Q: The target is DUF3368, possibly just one domain of it, with this sequence: MIVSNTTPISNFLHLNRIDILQHMFKQIHIPPAVKHEIEVSFSDHGKWRQCLKDEFFIIHDVKYPLLVRQLLLQLHPGEAEALCLCMENNAKLCLLDDKDARNAAELNKIPVTGTLGILIQAKKKEIIESVTYFMDELKNRHHFWISKSMYKKVLIISGEN

The starting binder is this antibody Fv: VH: EVQLVQSGAEVKKPGESLKISCKGSGYTFTKYYIGWVRQMPGKGLEWMGIIDIKYNAPRYSPSFQGQVTISADKSISTAYLQWSSLKASDTAMYYCARYDPRIRAYDFWGQGTLVTVSS VL: DIVMTQSPDSLAVSLGERATINCKSSQSLYYSGYEVNFLAWYQQKPGQPPKLLIYWASIRYSGVPDRFSGSGSGTDFTLTISSLQAEDVAVYYCQQSYEEPQTFGQGTKVEIK

Structure prediction before any mutation:
């Protein structure tokens, strides 16, 4: 079971490259808060609507209100619900970009990757030719924050230095 | 110390444009929303709309849709409310408030901006 | 749209006595996902911006005195001031954040008798 927060999905919608997620994953499970957050900007987006219809994105309710309320002490609703789904279902992977959410996942032994990790793997699988192009698009046009040290690290890992 | 500081009072004529500001400090601006609330003289609170700062996504009450624009500039931690053409009926106090999406409530409020629109 | 109706519109209470304000929503504010009600209470003192008192119908916001309490569920909610102080003279608003547009009650003015 692959669970995602809002930011990784929104990034690939902004890039108009949701196909990258479809090549990487069979299905992605999202909680109600994540669906709501995405639909603030993308409710009428054709690829978003098609992915819902095709069940590429599966809406999955959280089961344990007390657990999600505890996670809400530190995390925003999408992140709290995503981690709750991960713990409830022993998720194989959680797609998270926020540092606090990633740290919470690690403390609970939940495997994580983010937007940049997906891009690195997509290049390795020859789905894309360049990680740099997409990092620059996200940074410069879509306001996705990437630290200088992380940018350099990704270039080294992907062989684009 | 979380603070929301609004731009000063405005006296305008009908048909003029106006952009008022709300600057947040003492917190991570992109982790919260900014809402705008109107209070007409002697009246209660009216929800105008909200902006999700992280996704730059404004949403409006149907009563205000098309009449105002809500926007933000993340680089200076500032949200805006603007009119392209003011009416006398826009005379009111305008508050910005920080919305915490975790609890779904407005936990810090600006001091308000009084807008007076008269001939 | 969810209509929020407060009662009474105004009330006068002696110092140290209990003040009770009711708020009714036109539909349930209960969210089963968190098992909470998305209902908040605000205080607006004369010449000041509103201030958050209660969220999730019953949780006091940080720094709010213990004399303020919220209760209720679904469509019926209550704000109680157990022992009214002089500084509690204000207008009190309930507000739903269950759905958009978010809406406020019309307000209840509390005065010293």
């Amino acid at each position: 079971m692959i669970v995602s927060n809002t930011t990784p999905i929104s990034n690939f919608l902004h890039l108009n490259r949701i196909d990258i997620l479809q090549h990487m994953f069979k299905q992605i499970h999202i909680p109600p808060a994540v669906k709501h957050e995405i639909e603030v900007s993308f409710s009428d987006h054709g690829k978003w609507r098609q992915c819902l219809k095709d069940e590429f994105f599966i809406i999955h309710d959280v089961k344990y209100p007390l657990l999600v309320r505890q996670l809400l002490l530190q995390l925003h609703p999408g992140e709290a619900e995503a981690l709750c789904l991960c713990m409830e279902n022993n998720a194989k992977l959680c797609l998270l970009d926020d540092k606090d959410a990633r740290n919470a996942a690690e403390l609970n032994k939940i495997p994580v990757t983010g937007t940049l990790g997906i891009l690195i793997q997509a290049k390795k699988k020859e789905i894309i030719e360049s990680v740099t192009y997409f990092m620059d698009e996200l940074k410069n046009r879509h306001h996705f924050w990437i630290s200088k040290s992380m940018y350099k690290k990704v270039l080294i890992i992907s062989g684009e230095n | 110390e979380v603070q929301l500081v609004q731009s000063g009072a405005e006296v305008k004529k009908p048909g003029e444009s106006l952009k008022i500001s709300c600057k947040g400090s003492g917190y991570t601006f992109t982790k919260y929303y900014i809402g705008w609330v109107r209070q007409m003289p002697g009246k209660g609170l009216e929800w105008m709309g909200i902006i999700d700062i992280k996704y730059n996504a404004p949403r409006y009450s149907p009563s205000f849709q098309g009449q105002v624009t809500i926007s933000a500039d993340k680089s200076i931690s500032t949200a805006y409310l603007q009119w392209s053409s003011l009416k006398a009926s826009d005379t009111a106090m305008y508050y910005c408030a920080r919305y915490d999406p975790r609890i779904r409530a407005y936990d810090f409020w600006g001091q308000g901006t009084l807008v007076t629109v008269s001939s | 749209d969810i209509v929020m109706t407060q009662s009474p519109d105004s009330l006068a209470v002696s110092l140290g006595e209990r003040a009770t304000i009711n708020c009714k929503s036109s539909q349930s504010l209960y969210y089963s996902g968190y098992e909470v009600n998305f209902l908040a209470w605000y205080q607006q003192k004369p010449g000041q911006p509103p201030k958050l008192l209660i969220y999730w119908a019953s949780i006091r916001y940080s720094g709010v005195p213990d004399r303020f309490s919220g209760s209720g569920s679904g469509t019926d909610f209550t704000l109680t001031i157990s022992s009214l102080q002089a500084e509690d003279v204000a207008v009190y608003y309930c507000q739903q954040s269950y759905e958009e547009p978010q809406t406020f009650g019309q307000g209840t003015k509390v005065e010293i008798k």

Where do they meet?

A: Binder residues carry H: or L: for the heavy or light chain, numbered sequentially along each; unprefixed residues are the target's. The light chain lies against the helix bearing Pro65, Val68, Arg69 and Leu72, and reaches Glu81. The heavy chain covers Leu73 to Pro77, the acidic Asp98 and Asp100, and Thr6, Thr7 and Val40. All structures and binding effects here are computed estimates, untested by experiment.

Q: Do H:Lys31 to Glu, H:Arg59 to Trp and H:Arg102 to Phe together make a weaker binder?

A: Yes, a far weaker one is predicted, with no reliable pose. Glutamate puts a negative charge where lysine pairs with Asp98 and Asp100. Tryptophan adds bulk at Val40, and phenylalanine cannot keep arginine's hydrogen bond to the Leu73 backbone. Any of these could be responsible.

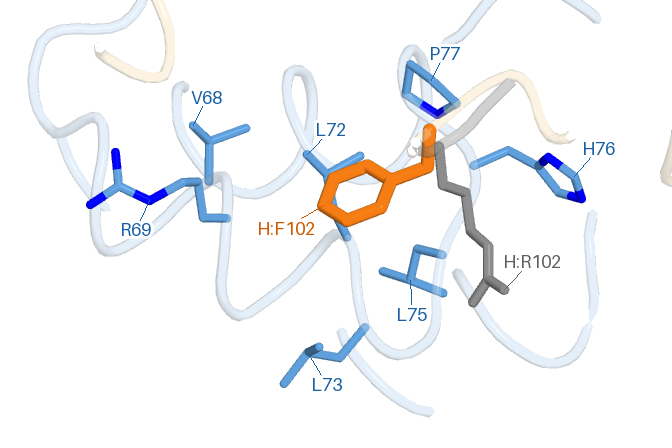
H:Arg102 to Phe, laid onto the parent's pose near Leu72, Leu73 and Leu75, with the old side chain gray, the new one orange and target residues blue. Throughout, dashed lines are the polar contacts of just the one model drawn; the text counts only contacts that most of the models share.

Q: Is L:Tyr31 to Thr with L:Val36 to Ile predicted to improve on the parent sequence, the best design so far?

A: No, it is a large predicted setback, and the model finds no convincing placement. The tyrosine only grazes Pro32 and Glu81, and the valine Arg69, so contacts explain little. These residues may support the shape of their loop, CDR-L1.

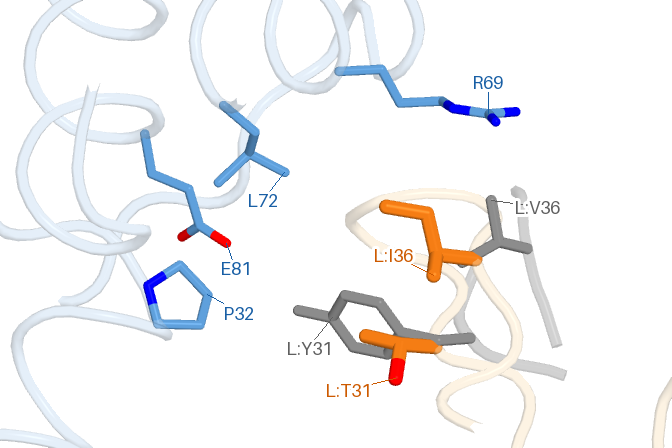
L:Tyr31 to Thr and L:Val36 to Ile, with Pro32, Arg69, Leu72 and Glu81.

Q: Does H:Arg102 to Ile alone make the association less stable?

A: Yes, much less stable in the prediction, leaving no trustworthy pose. This CDR-H3 arginine rests against Leu72 and Leu75 while hydrogen-bonding to the Leu73 backbone. Isoleucine could suit the leucines but is shorter and lacks a polar tip, which suggests that hydrophobic contact is not enough.

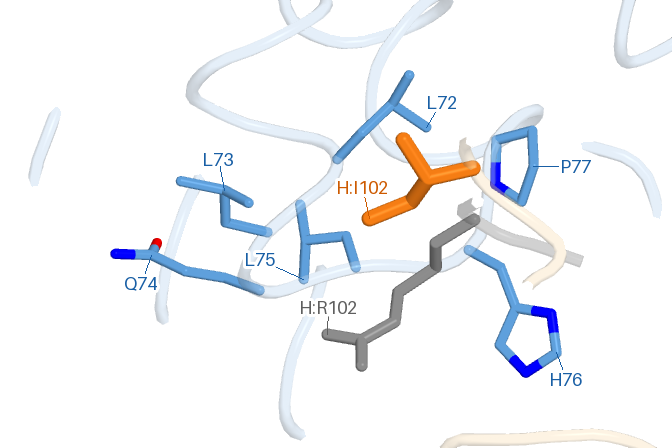
H:Arg102 to Ile, with Leu72, Leu73 and Leu75.

Q: Do H:Arg59 to Asn, L:Tyr34 to Asp and L:Glu35 to Arg damage the interface?

A: Yes, predicted binding suffers badly, and the pose becomes uncertain. L:Tyr34 lies against Val68 and Leu72 and hydrogen-bonds to Glu81, so aspartate removes a ring and brings like charges together. The other replacements alter contacts with Val40 and Pro65, and the blame cannot be divided.

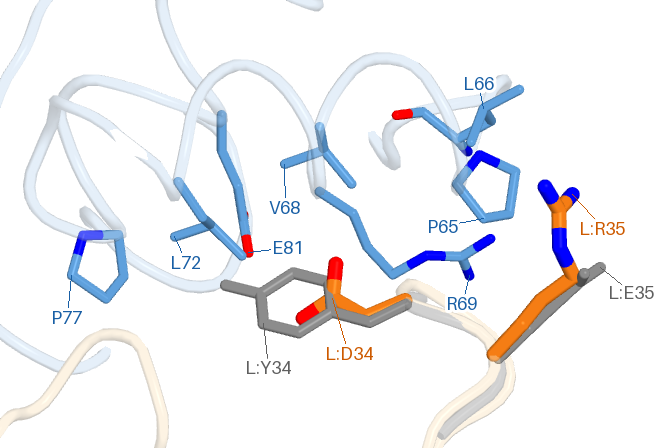
L:Tyr34 to Asp and L:Glu35 to Arg, laid onto the parent's pose near Pro65, Val68, Arg69, Leu72 and Glu81.

Q: Is H:Tyr33 to Asp enhancing, neutral or detrimental for affinity?

A: Enhancing, as modelled, and it enters the parent sequence. Neither side chain touches the target steadily, so the effect is probably indirect. H:Arg102 gains a hydrogen bond to the Leu72 backbone, while H:Lys31 loses hold of His76.

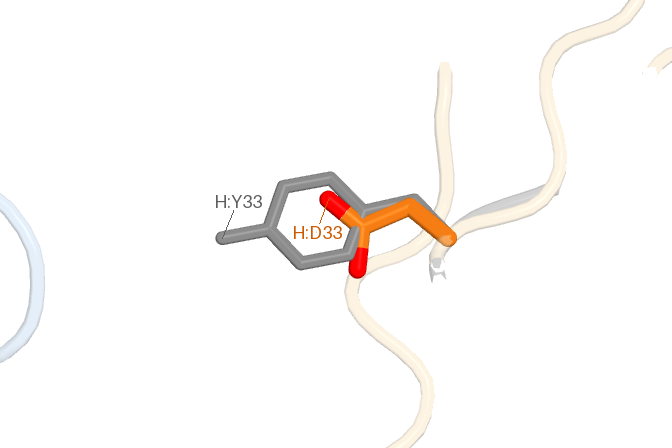
H:Tyr33 to Asp, with no target residue close enough to be drawn.

Q: What affinity change is expected from H:Arg102 to Tyr with L:Val36 to Thr?

A: A large expected decrease, with no dependable pose. The arginine now bonds to the backbones of Leu72 and Leu73, an arrangement tyrosine's rigid ring and hydroxyl are unlikely to copy. That fits the earlier replacements there, although the more polar threonine beside Arg69 may contribute.

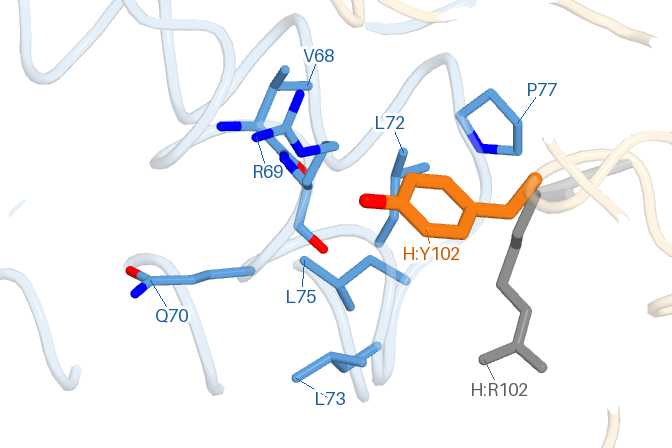
H:Arg102 to Tyr, laid onto the parent's pose near Leu72, Leu73 and Leu75.

Q: Does L:Glu35 to Pro make a weaker binder?

A: Yes, far weaker by prediction, and no pose is convincing. Glutamate merely leans on Pro65. Proline restricts the backbone and removes its amide hydrogen, so it may distort the loop right beside L:Tyr34.

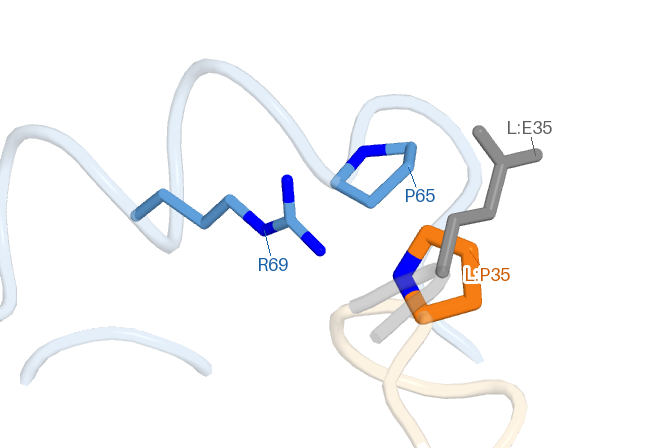
L:Glu35 to Pro, with Pro65 and Arg69.

Q: Is H:Tyr55 to Phe with L:Tyr31 to Asn an improvement?

A: No, the computed result is much worse, without a reliable placement. Phenylalanine keeps the ring that meets Thr6 but lacks the hydroxyl for bonding to Thr7. The step also removes L:Tyr31 again, so the hydroxyl's importance is not isolated.

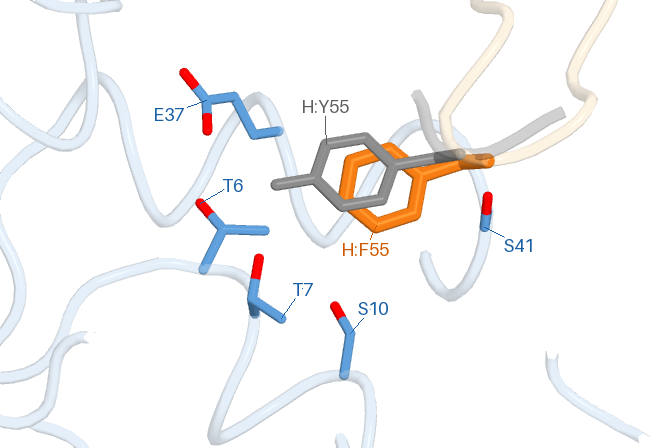
H:Tyr55 to Phe, with Thr6, Thr7 and Glu37.

Q: Does H:Pro101 to Asp destabilize the association?

A: Yes, the modelled association is less stable. Aspartate keeps proline's contacts with His76 and Pro77 and adds a hydrogen bond to His76. However, H:Lys54 loses a salt bridge with Glu79, and H:Tyr55 leaves Thr6. The local gain seems to be outweighed elsewhere.

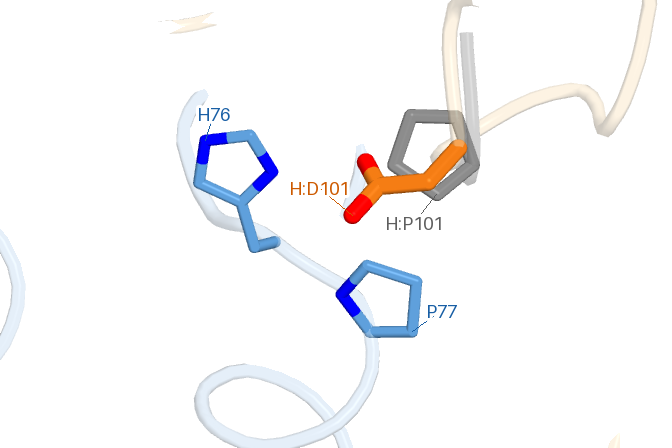
H:Pro101 to Asp, with His76 and Pro77.

Q: Does L:Glu35 to Ala damage the interface?

A: No, predicted binding holds about level, and the parent sequence stays unchanged. Alanine still touches Pro65, and its backbone hydrogen-bonds to Arg69. L:Tyr31 gains a hydrogen bond to Glu81, while H:Pro101 slips off His76. The acid appears dispensable, which points to backbone constraint as proline's problem.

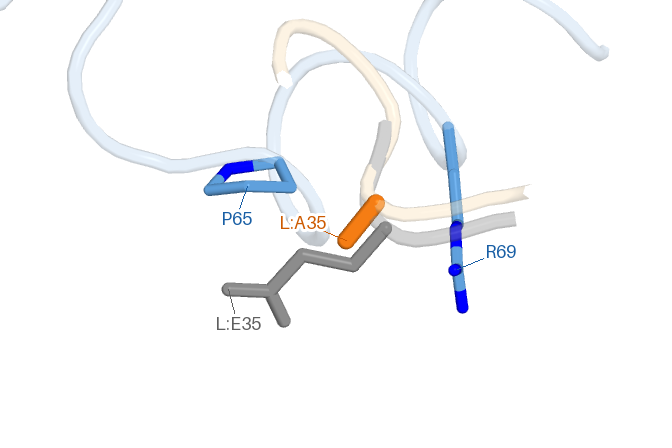
L:Glu35 to Ala, with Pro65 and Arg69.

Q: How would you classify H:Arg59 to Phe, H:Pro101 to Trp and L:Tyr34 to Leu together?

A: Strongly detrimental to predicted affinity, with no credible pose. Leucine might cover Val68 and Leu72 but cannot make tyrosine's hydrogen bond to Glu81. The new rings may also crowd Val40, His76 and Pro77, so no single cause is established.

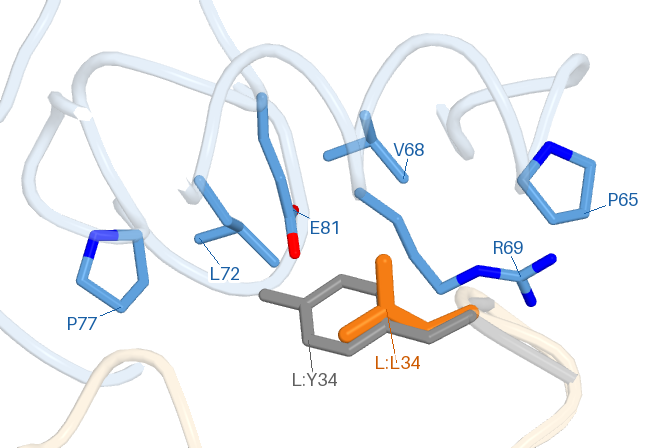
L:Tyr34 to Leu, laid onto the parent's pose near Val68, Leu72 and Glu81.

Q: What is the expected affinity change for L:Gly33 to Arg?

A: A predicted increase, and the replacement is kept. Glycine only brushes Val62, Pro65 and Val68. Arginine reaches across Pro32, Asp61 and Val62 and forms a salt bridge with Asp61, plausibly filling unused space with a complementary charge. Elsewhere, H:Ala57 meets Val40, and H:Arg102 gives up its bond to Leu72.

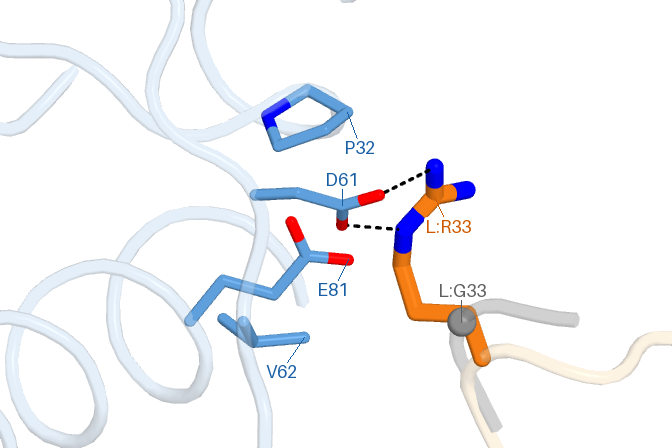
L:Gly33 to Arg, with Pro32, Asp61, Val62 and Glu81.

Q: Do H:Pro101 to Leu and L:Glu35 to Ala make a weaker binder?

A: Yes, the prediction is weaker. Leucine keeps contact with His76 and Pro77, while alanine trades Pro65 for a backbone bond to Arg69. H:Lys31 gains a salt bridge with Asp98 and L:Val36 settles against Arg69, but L:Tyr34 loses its backbone bond to Arg69 and H:Tyr55 leaves Thr6 and Thr7. Those losses may dominate.

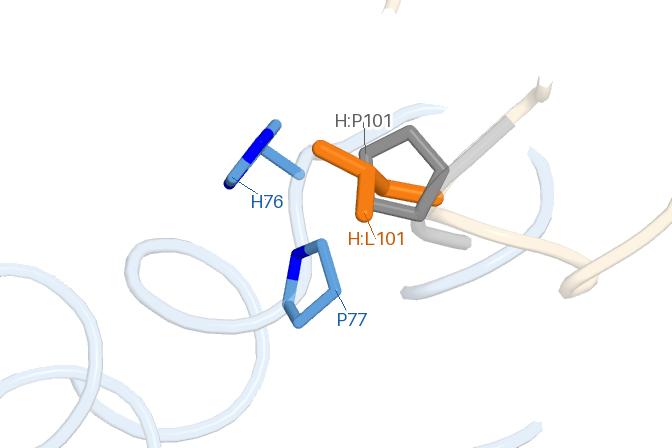
H:Pro101 to Leu, with His76 and Pro77.

Q: Is L:Glu35 to Ala with L:Phe38 to Tyr and L:Tyr98 to Leu an improvement?

A: Yes, a predicted improvement, and all three are carried forward. Alanine again exchanges Pro65 for Arg69, while the other two positions make no lasting target contact before or after. H:Lys31 regains His76 and pairs with Asp98, although the heavy chain loses contacts with Thr6, Thr7 and Val40. The combination may reseat the binder, but no replacement can be credited alone.

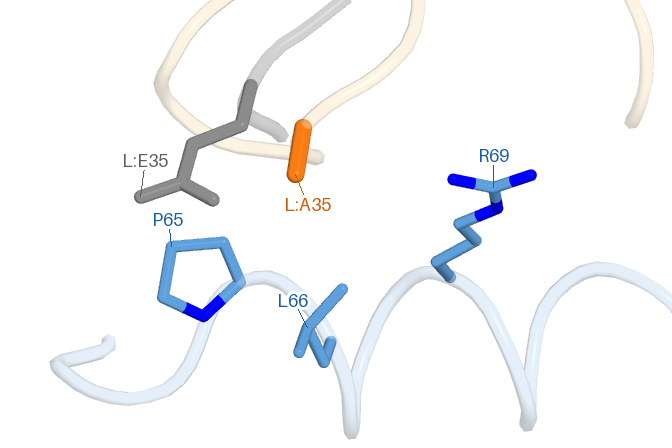
L:Glu35 to Ala, with Pro65, Leu66 and Arg69.

Q: Do H:Asp52 to Asn and H:Pro101 to Leu make the association less stable?

A: No, it becomes more stable in the model, and both join the parent sequence. Neither residue at H:52 contacts the target steadily, and leucine only skims Pro77 where proline touched His76. H:Tyr55 now lies against Glu37 and hydrogen-bonds to it. Removing the nearby negative charge may ease that approach, though the pair is not separated. Leucine's effect seems to depend on the surrounding sequence.

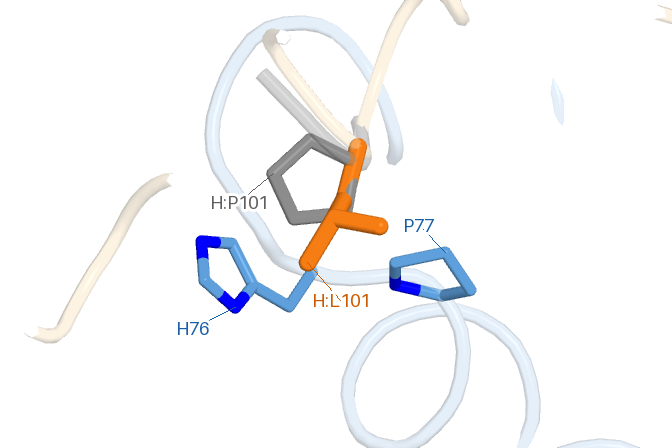
H:Asp52 to Asn and H:Pro101 to Leu are paired in this step, and the latter is shown with His76 and Pro77.

Q: Which design is best overall?

A: That last one, predicted to bind far better than the start and modelled with a confident interface: VH: EVQLVQSGAEVKKPGESLKISCKGSGYTFTKYDIGWVRQMPGKGLEWMGIINIKYNAPRYSPSFQGQVTISADKSISTAYLQWSSLKASDTAMYYCARYDLRIRAYDFWGQGTLVTVSS VL: DIVMTQSPDSLAVSLGERATINCKSSQSLYYSRYAVNYLAWYQQKPGQPPKLLIYWASIRYSGVPDRFSGSGSGTDFTLTISSLQAEDVAVYYCQQSLEEPQTFGQGTKVEIK

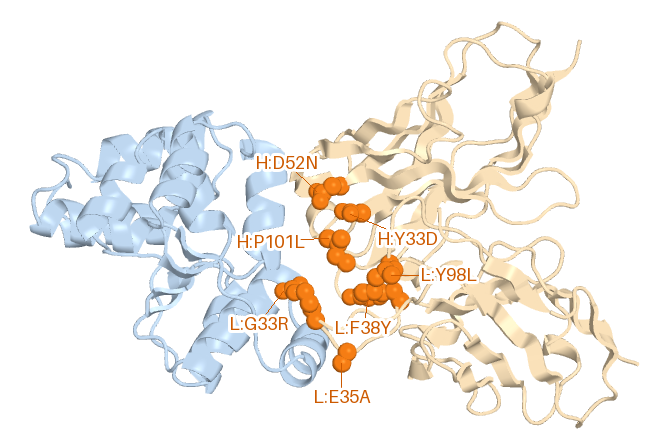
The whole final complex, with the target pale blue, the binder pale orange and side chains that differ from the start as orange spheres.

Q: What does this target want from a binder?

A: The predictions favor a firm hold along the helix from Val68 to Leu73. That means arginine at H:102 for the Leu73 backbone, and tyrosine at L:34 to cover Val68 and Leu72 and bond to Glu81. Small L:Ala35, L:Val36 and aromatic L:Trp56 gather around Arg69.

They also favor positive side chains facing the surrounding acids: L:Arg33 at Asp61 and Glu81, H:Lys31 at Asp100, and H:Lys54 at Glu37, where H:Tyr55 adds a ring and a hydrogen bond. Positions without steady contact, such as H:33, can matter too.

The clearest things to avoid are losing H:Arg102 and putting proline at L:35, followed by aspartate at H:101. Replacing L:Tyr31, L:Tyr34, L:Val36, H:Lys31, H:Tyr55 or H:Arg59 also looks risky, but that evidence comes only from combined replacements.